# Fitting a nanobody to a charged helical surface

A protein surface that mixes charged and nonpolar groups poses a double problem: a binder must cover the greasy side chains without stranding charges or backbone groups away from water. The site on 2-amino-1-hydroxyethylphosphonate dioxygenase (glycine-forming) was of this kind, with arginines, carboxylates and aliphatic residues spread over helices and loops. All structures and binding outcomes described here were computed, not measured.

Target sequence: MALTVEEIHGLYREHGHVAYSGEPVTQLEHALQSGLLAEAAGAHEALVAAAFLHDLGHLLNRQGETPSARGIDDLHQYYVLPFLRPLFSDAVLEPIRLHVDAKRCLCRTDAGYFESLSPDSVRSLALQGGIFSEEEMTAFLQRPFAVDALRLRRWDDTAKEEGKVTPDLAHYMAIVARQVRAA

Starting nanobody: EVQLVESGGGLVQPGGSLTLSCAASGFIFSRSLMAWYRQAPGKKRELVAGIFPDGIPLYMDSVKGRFTISRDNAKNSVYLQMNSLRAEDTAVYYCARGDSGTSFAKDNYDSWGQGTLVTVSS

Here is the predicted structure of the unmutated complex.
């Protein structure tokens, strides 16, 4: 079953107030800050939309917000993609799909990245398969949209500033609507 | 026309240092993914390090902690500072620009320099 743009807007409006992973922001605030970071970096609108939408799967799971089973919850990002695939191209969907693996990649390629992760991110990294091997990293870096996923991951890591001023939900929903594929 | 001109290669002893430079023209440098690749005799061309438009670097295992990539958008230049050089670093080093910027696959790089030879030998 596919989501509509109006349903996505409603999910953020009605359910975006839930806490983001023990950080001082809500899910909506995290999404807004992710979109702002992408926009400020001059990213193409498809990547801005991907940054805004990347955690939408957490809003679909209204039953469990603090489960100890983060390894089981690794599927949240993959769970949302079937609902989004009818709407968006790979330029939106692939950065979202790959951004968890991007964390595993950055832990290997960027000195100090692992040490900068929050305790939550370290725990989730282990559940997600750990730091990439050199072979896994090499394969990942060659995937279409891997660069976009790496950029998105860094914005994701940063988009948790309490009280940050951002554009509003309507702003990013207009960008999202422009990324809908023509029928 | 896109031009990438590498310089700074040479002969150096193990443990030594070199700085490679790549002067770029003919495109919007500040928005481009830039990378250094290298090719040793008989080997495939391999990624060494990349640098995103915003200056964030990415390093392959073989060079992490020893090499530093940087860019100067005002001078349209990318640099590779190579420290603690080893014999296995001997290669021709290539500067490359990714057109789309979506991947580090070498098929996504549309412009390459002529290369600069680095030889690490006692």
């Amino acid at each position: 079953m596919a989501l509509t743009v109006e349903e996505i807007h409603g999910l953020y409006r009605e359910h975006g107030h839930v806490a983001y992973s023990g950080e001082p922001v809500t899910q909506l605030e995290h999404a807004l800050q992710s979109g702002l970071l992408a926009e400020a970096a001059g990213a193409h609108e498809a990547l801005v939309a991907a940054a805004f939408l990347h955690d939408l799967g957490h809003l679909l799971n209204r039953q469990g917000e603090t489960p100890s089973a983060r390894g089981i919850d690794d599927l949240h990002q993959y769970y949302v993609l079937p609902f989004l695939r009818p709407l968006f191209s790979d330029a939106v969907l692939e950065p979202i799909r790959l951004h968890v693996d991007a964390k595993r990649c950055l832990c290997r390629t960027d000195a100090g990245y692992f040490e900068s992760l929050s305790p939550d991110s370290v725990r989730s990294l282990a559940l997600q398969g750990g730091i990439f091997s050199e072979e896994e990293m090499t394969a990942f870096l060659q995937r279409p949209f891997a660069v976009d996923a790496l950029r998105l991951r860094r914005w994701d890591d940063t988009a948790k500033e309490e009280g940050k001023v951002t554009p509003d939900l309507a702003h990013y929903m207009a960008i999202v609507a422009r990324q809908v594929r023509a029928a | 026309e896109v031009q990438l001109v590498e310089s700074g290669g040479g002969l150096v002893q193990p443990g030594g240092s070199l700085t490679l430079s790549c002067a770029a023209s003919g495109f919007i440098f500040s928005r481009s993914l830039m990378a250094w690749y290298r090719q040793a005799p008989g080997k495939k061309r391999e990624l060494v390090a990349g640098i995103f438009p915003d200056g964030i670097p990415l390093y392959m295992d073989s060079v992490k902690g020893r090499f530093t990539i940087s860019r100067d958008n005002a001078k349209n230049s990318v640099y590779l500072q190579m420290n603690s050089l080893r014999a296995e670093d001997t290669a021709v080093y290539y500067c490359a620009r990714g057109d789309s910027g979506t991947s580090f696959a070498k098929d996504n790089y549309d412009s390459w320099g002529q290369g600069t030879l680095v030889t690490v030998s006692s």

Numbering runs sequentially along each chain rather than by an antibody scheme, and residues belong to the nanobody unless assigned to the target. Each mutant was made from, and compared with, the best sequence so far, called the working design.

## 1. Position 103

Swapping S to T at position 103, in CDR3, was predicted to be severely harmful. Serine had hydrogen-bonded to the backbone of target L141, Q142 and R143, whereas the mutant could not be placed reliably on the target. Threonine keeps the hydroxyl, so its branch near the backbone may have crowded the loop.

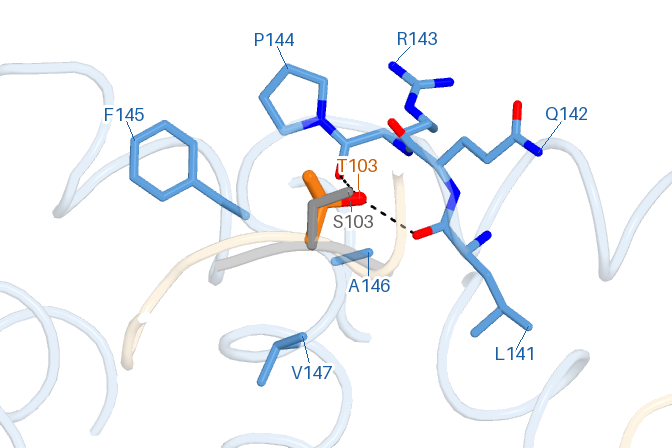
S to T at position 103 beside target L141 through V147, with the old side chain gray, the new one orange and the target blue. The close-ups each come from a single predicted structure, whose polar contacts are dashed; some don't hold up in repeat predictions, and the text doesn't count them.

## 2. Position 54

The CDR2 swap D to E at position 54 came out ahead in the prediction and was kept. Aspartate had made no lasting contact, but glutamate formed a salt bridge with target R151 and touched target A41. The extra methylene probably supplied the necessary reach. Neighboring P53 also settled against target R151.

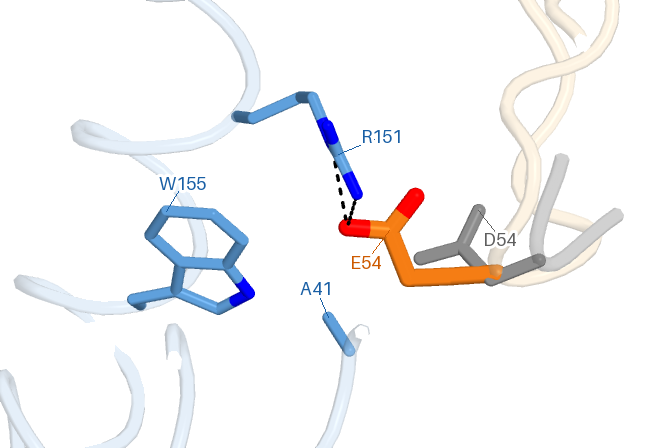
D to E at position 54, with target A41, R151 and W155.

## 3. Position 104

Changing F to W at position 104, in CDR3, was predicted to be deleterious. Tryptophan preserved the backbone hydrogen bond to target L141 and the packing against target L141 and V147, although T102 stopped packing against target F145. The larger ring may have fitted awkwardly, but the contacts gave no clear explanation.

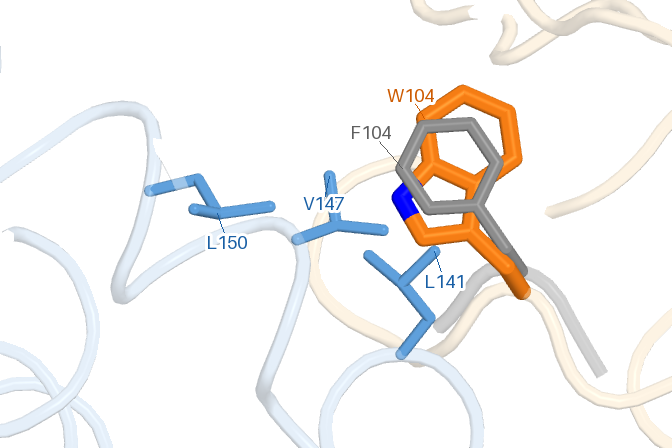
F to W at position 104, near target L141, V147 and L150.

## 4. Position 56

In CDR2, I to Y at position 56 was predicted to be beneficial and entered the working design. Both residues lay against target R154, but an aromatic face plausibly suited the flat, positive guanidinium group better. Elsewhere, Y59 gained a backbone hydrogen bond with target T109, and S100 hydrogen-bonded to target D148. Against these gains, K64 approached the similarly charged target R108, and T102 lost its packing against target F145.

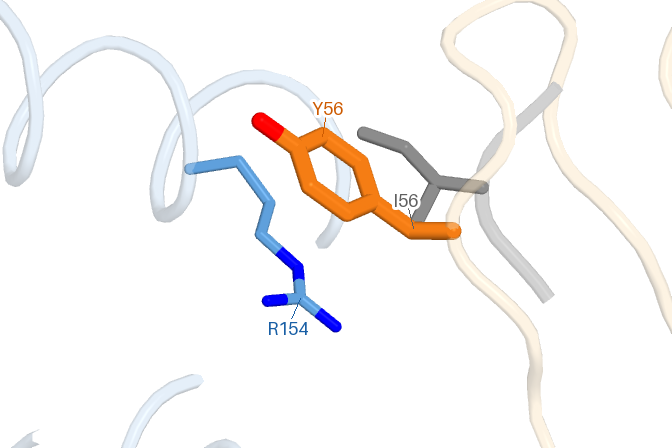
I to Y at position 56, beside target R154.

## 5. Position 56

The mutant with Y to V at position 56 came out behind in the prediction. Valine still touched target R154, but the new hydrogen bonds from Y59 and S100 disappeared. A small aliphatic group apparently could not replace the ring.

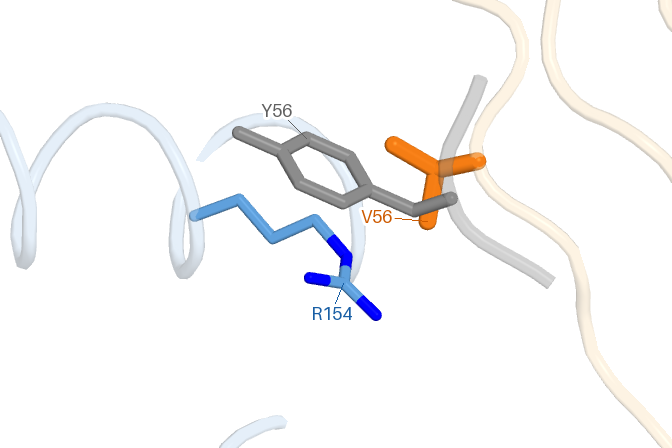
Y to V at position 56, beside target R154.

## 6. Position 52

Swapping F to Y at position 52, in CDR2, was predicted to be strongly deleterious. Phenylalanine had rested against target L150 and R151, and tyrosine retained only the leucine contact. S100 and G101 also lost their hydrogen bonds to target D148, despite new packing by E54 and T102. The added hydroxyl may have lacked room and displaced the ring.

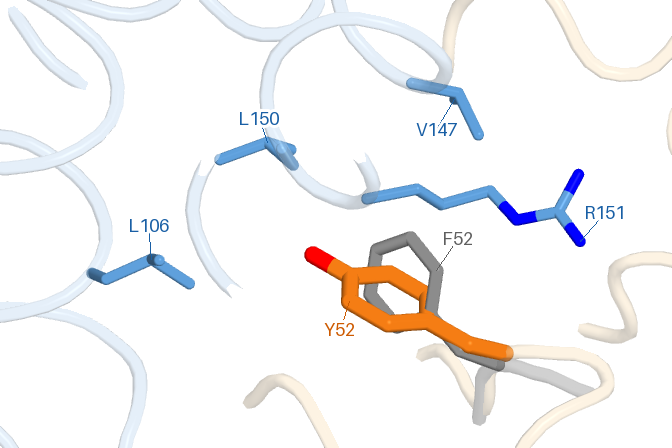
F to Y at position 52, among target L106, V147, L150 and R151.

## 7. Positions 54 and 57

Combining E to T at position 54 with P to E at position 57 put this CDR2 mutant far behind in the prediction. E54 had paired with target R151, while P57 had only grazed target T109, D110 and R154. No dependable bound arrangement emerged for the mutant. Loss of the salt bridge or of proline's rigidity could have been responsible.

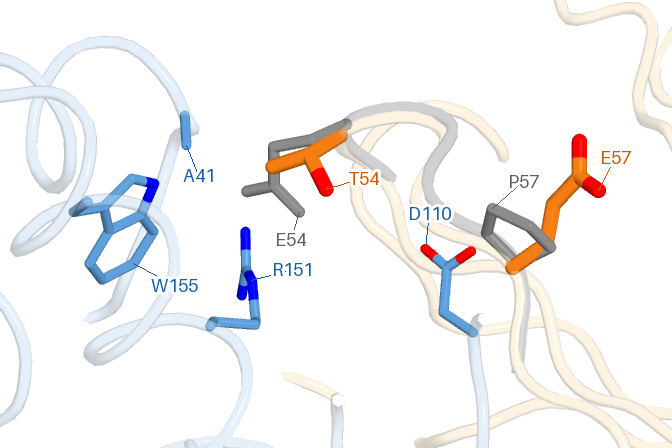
E to T at position 54 and P to E at position 57, overlaid on the earlier design's pose beside target A41, D110, R151 and W155.

## 8. Positions 98 and 106

Together, the CDR3 swaps G to L at position 98 and K to A at position 106 were predicted to be helpful, and both were carried forward. Leucine reached target V147, where glycine had offered no stable contact. Neither residue at nanobody position 106 engaged the target steadily. Added nonpolar burial was a plausible cause, though neither swap was tested alone.

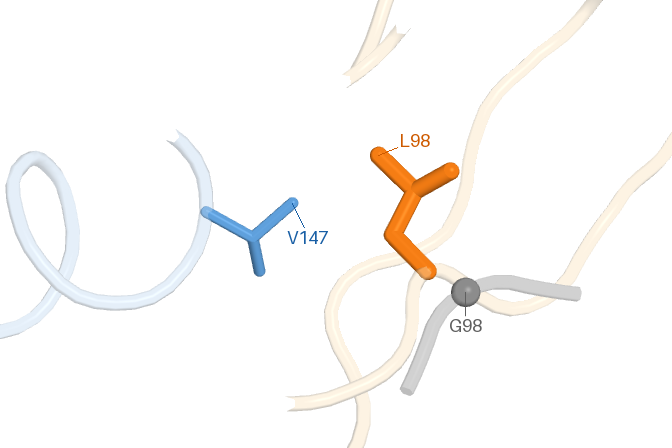
G to L at position 98, beside target V147.

## 9. Positions 56 and 100

Pairing Y to I at position 56 with S to R at position 100, in CDR3, was predicted to be harmful. Isoleucine stayed against target R154, but arginine did not replace serine's hydrogen bond to target D148. P53 and M60 also lost contact with target R151 and M137, respectively. Both the missing ring and the missing bond may have contributed.

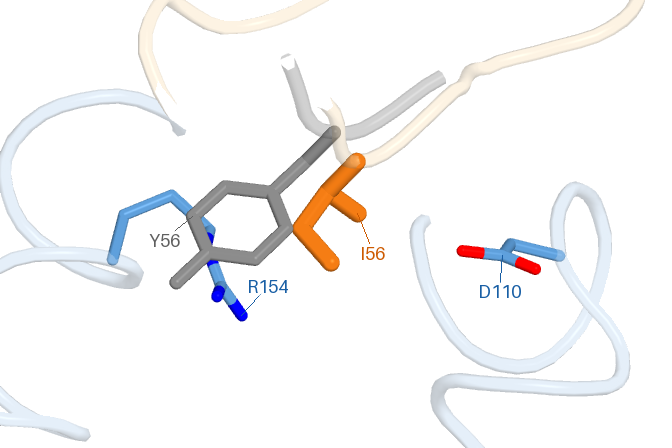
Y to I at position 56, with target D110 and R154.

## 10. Positions 31 and 101

A mutant carrying R to A at position 31, in CDR1, and G to L at position 101, in CDR3, fell behind in the prediction. Arginine had covered target A41 and G42 and made a backbone hydrogen bond to target R151, whereas alanine scarcely met the surface. Leucine touched target F145 but gave up glycine's backbone hydrogen bond to target D148. Either loss could have mattered.

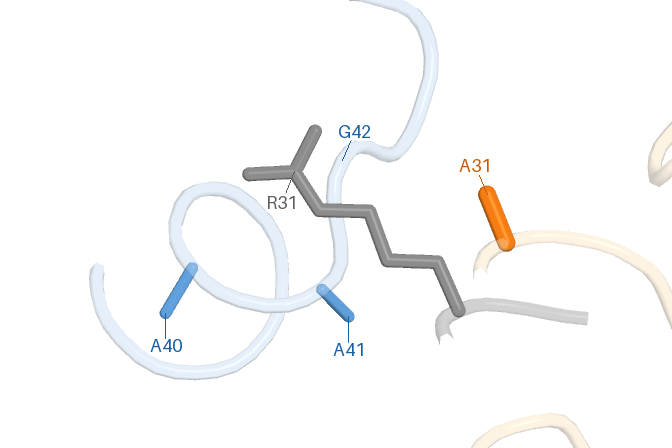
R to A at position 31, near target A40, A41 and G42.

## 11. Position 53

The CDR2 swap P to A at position 53 was predicted to be neutral. Alanine lost proline's contact with target R151, suggesting that it contributed little. The working design retained proline.

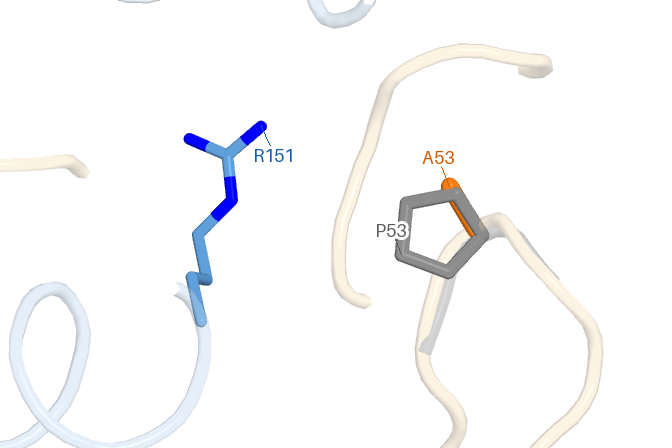
P to A at position 53, beside target R151.

## 12. Position 102

In CDR3, T to V at position 102 was predicted to be harmless but was not adopted. Both residues hydrogen-bonded to target F145, A146 and V147. These bonds joined backbone to backbone, which probably made the hydroxyl dispensable.

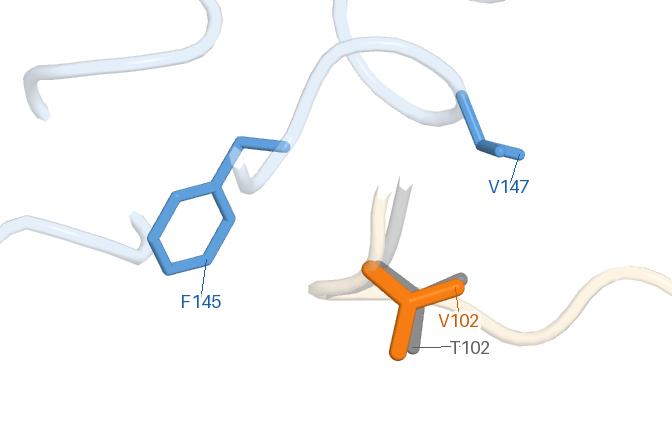
T to V at position 102, with target F145 and V147.

## 13. Positions 31 and 104

With R to S at position 31 and F to L at position 104, the mutant came out level in the prediction, and neither swap was kept. Serine lost the packing against target A41 and G42 but preserved the backbone bond to target R151. Leucine matched phenylalanine's contacts with target L141, A146, V147 and L150, suggesting that a ring was unnecessary here.

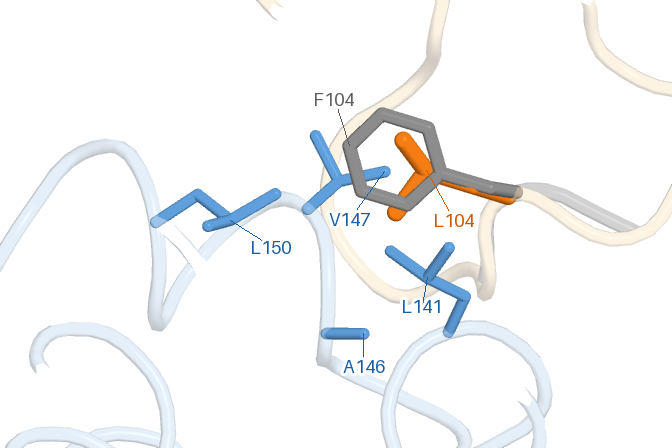
F to L at position 104, among target L141, A146, V147 and L150.

## 14. Position 104

Changing F to Y at position 104 was predicted to be neutral, leaving the working design unchanged. Tyrosine lost contact with target A146 but kept the position's other packing and its backbone bond to target L141. The hydroxyl was apparently accommodated.

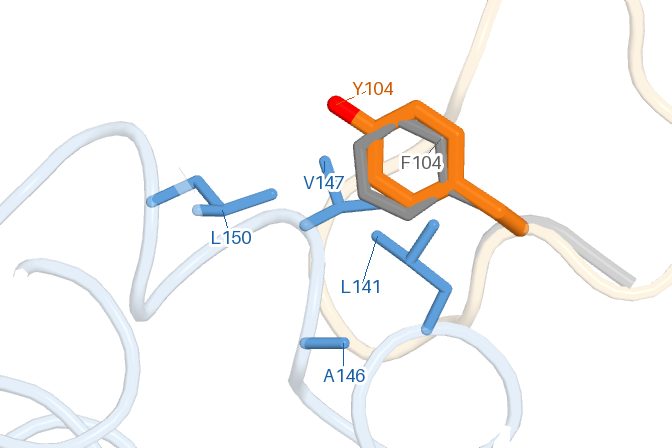
F to Y at position 104, with target L141, A146, V147 and L150.

## 15. Positions 52 and 103

The combination of F to W at position 52 and S to Y at position 103 was predicted to be deleterious. Tryptophan held onto target L106, L150 and R154 but lost target R151. Serine by now packed against target Q142 and R143, and tyrosine extended this to target P144. The lost arginine contact echoed mutant 6, although the two swaps' effects could not be separated.

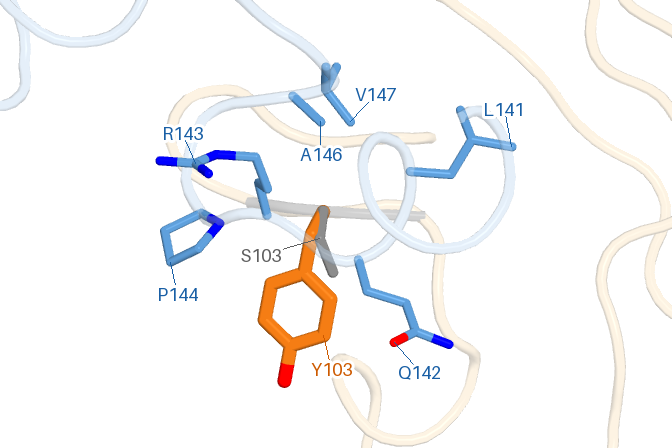
S to Y at position 103, near target L141 through P144, A146 and V147.

## 16. Position 56

The Y to F swap at position 56 finished even in the prediction, and tyrosine stayed. Both rings lay against target R154, supporting the inference that the aromatic face mattered more than the hydroxyl.

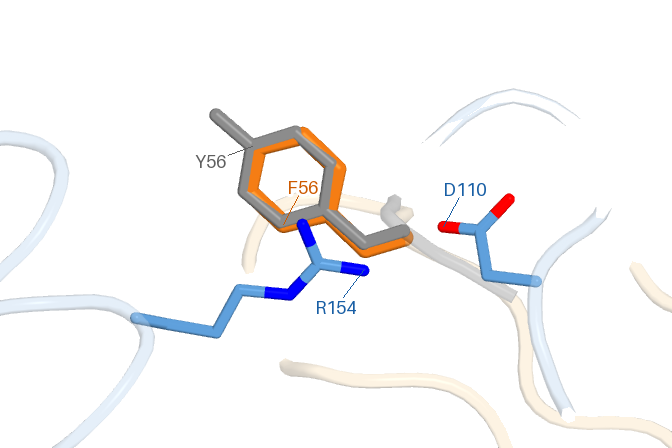
Y to F at position 56, with target D110 and R154.

## 17. Position 104

Swapping F to A at position 104 was predicted to be harmless, though it was not carried forward. Alanine lost contact with target A146, V147 and L150 but still touched target L141 and bonded to its backbone. This position therefore seemed to depend little on side-chain packing.

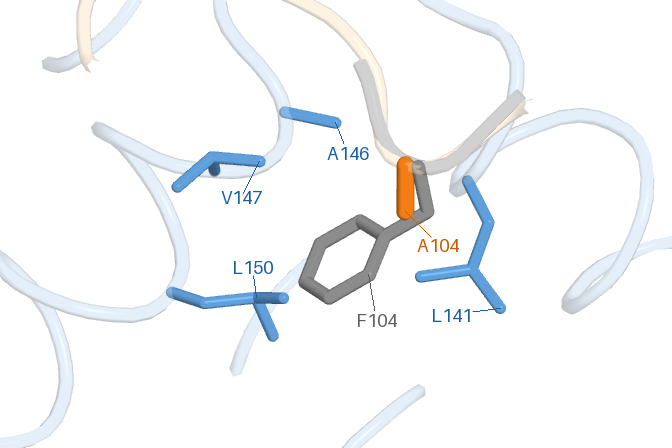
F to A at position 104, among target L141, A146, V147 and L150.

## What the predictions favored

The best design was mutant 8, which came out far ahead of the start in the prediction. It carried D to E at position 54, I to Y at position 56, G to L at position 98 and K to A at position 106.

Final nanobody: EVQLVESGGGLVQPGGSLTLSCAASGFIFSRSLMAWYRQAPGKKRELVAGIFPEGYPLYMDSVKGRFTISRDNAKNSVYLQMNSLRAEDTAVYYCARLDSGTSFAADNYDSWGQGTLVTVSS

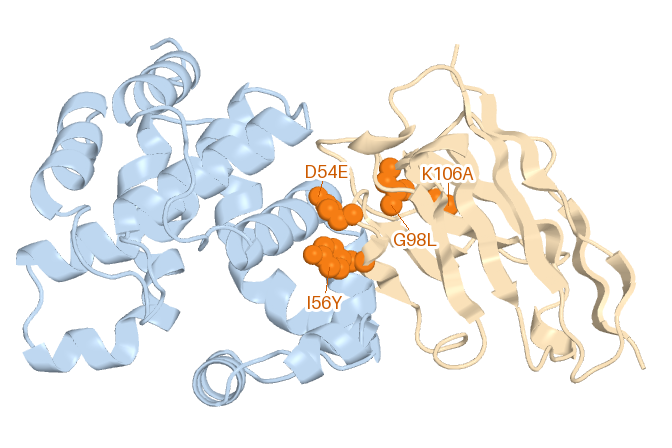
The final complex, with the target pale blue, the nanobody pale orange and side chains that differ from the start as orange spheres.

CDR2 and CDR3 carried most of the modelled interface, supported by R31 and by the untested framework residues M60, D61 and K64. In CDR2, the predictions favored phenylalanine at position 52, against target L106, L150, R151 and R154, and tyrosine or phenylalanine at position 56, against target R154. They preferred glutamate to aspartate at position 54, although its salt bridge was not among the final model's contacts.

In CDR3, they favored preserving the hydrogen bonds from S100 and G101 to target D148, and the backbone pairing of positions 102 and 104, where side-chain choice was looser. Serine remained the best choice tried at position 103, and leucine at position 98 was favored together with alanine at position 106. The predictions argued against enlarging F52, placing isoleucine or valine at position 56, threonine at position 103 or tryptophan at position 104, and combining T54 with E57.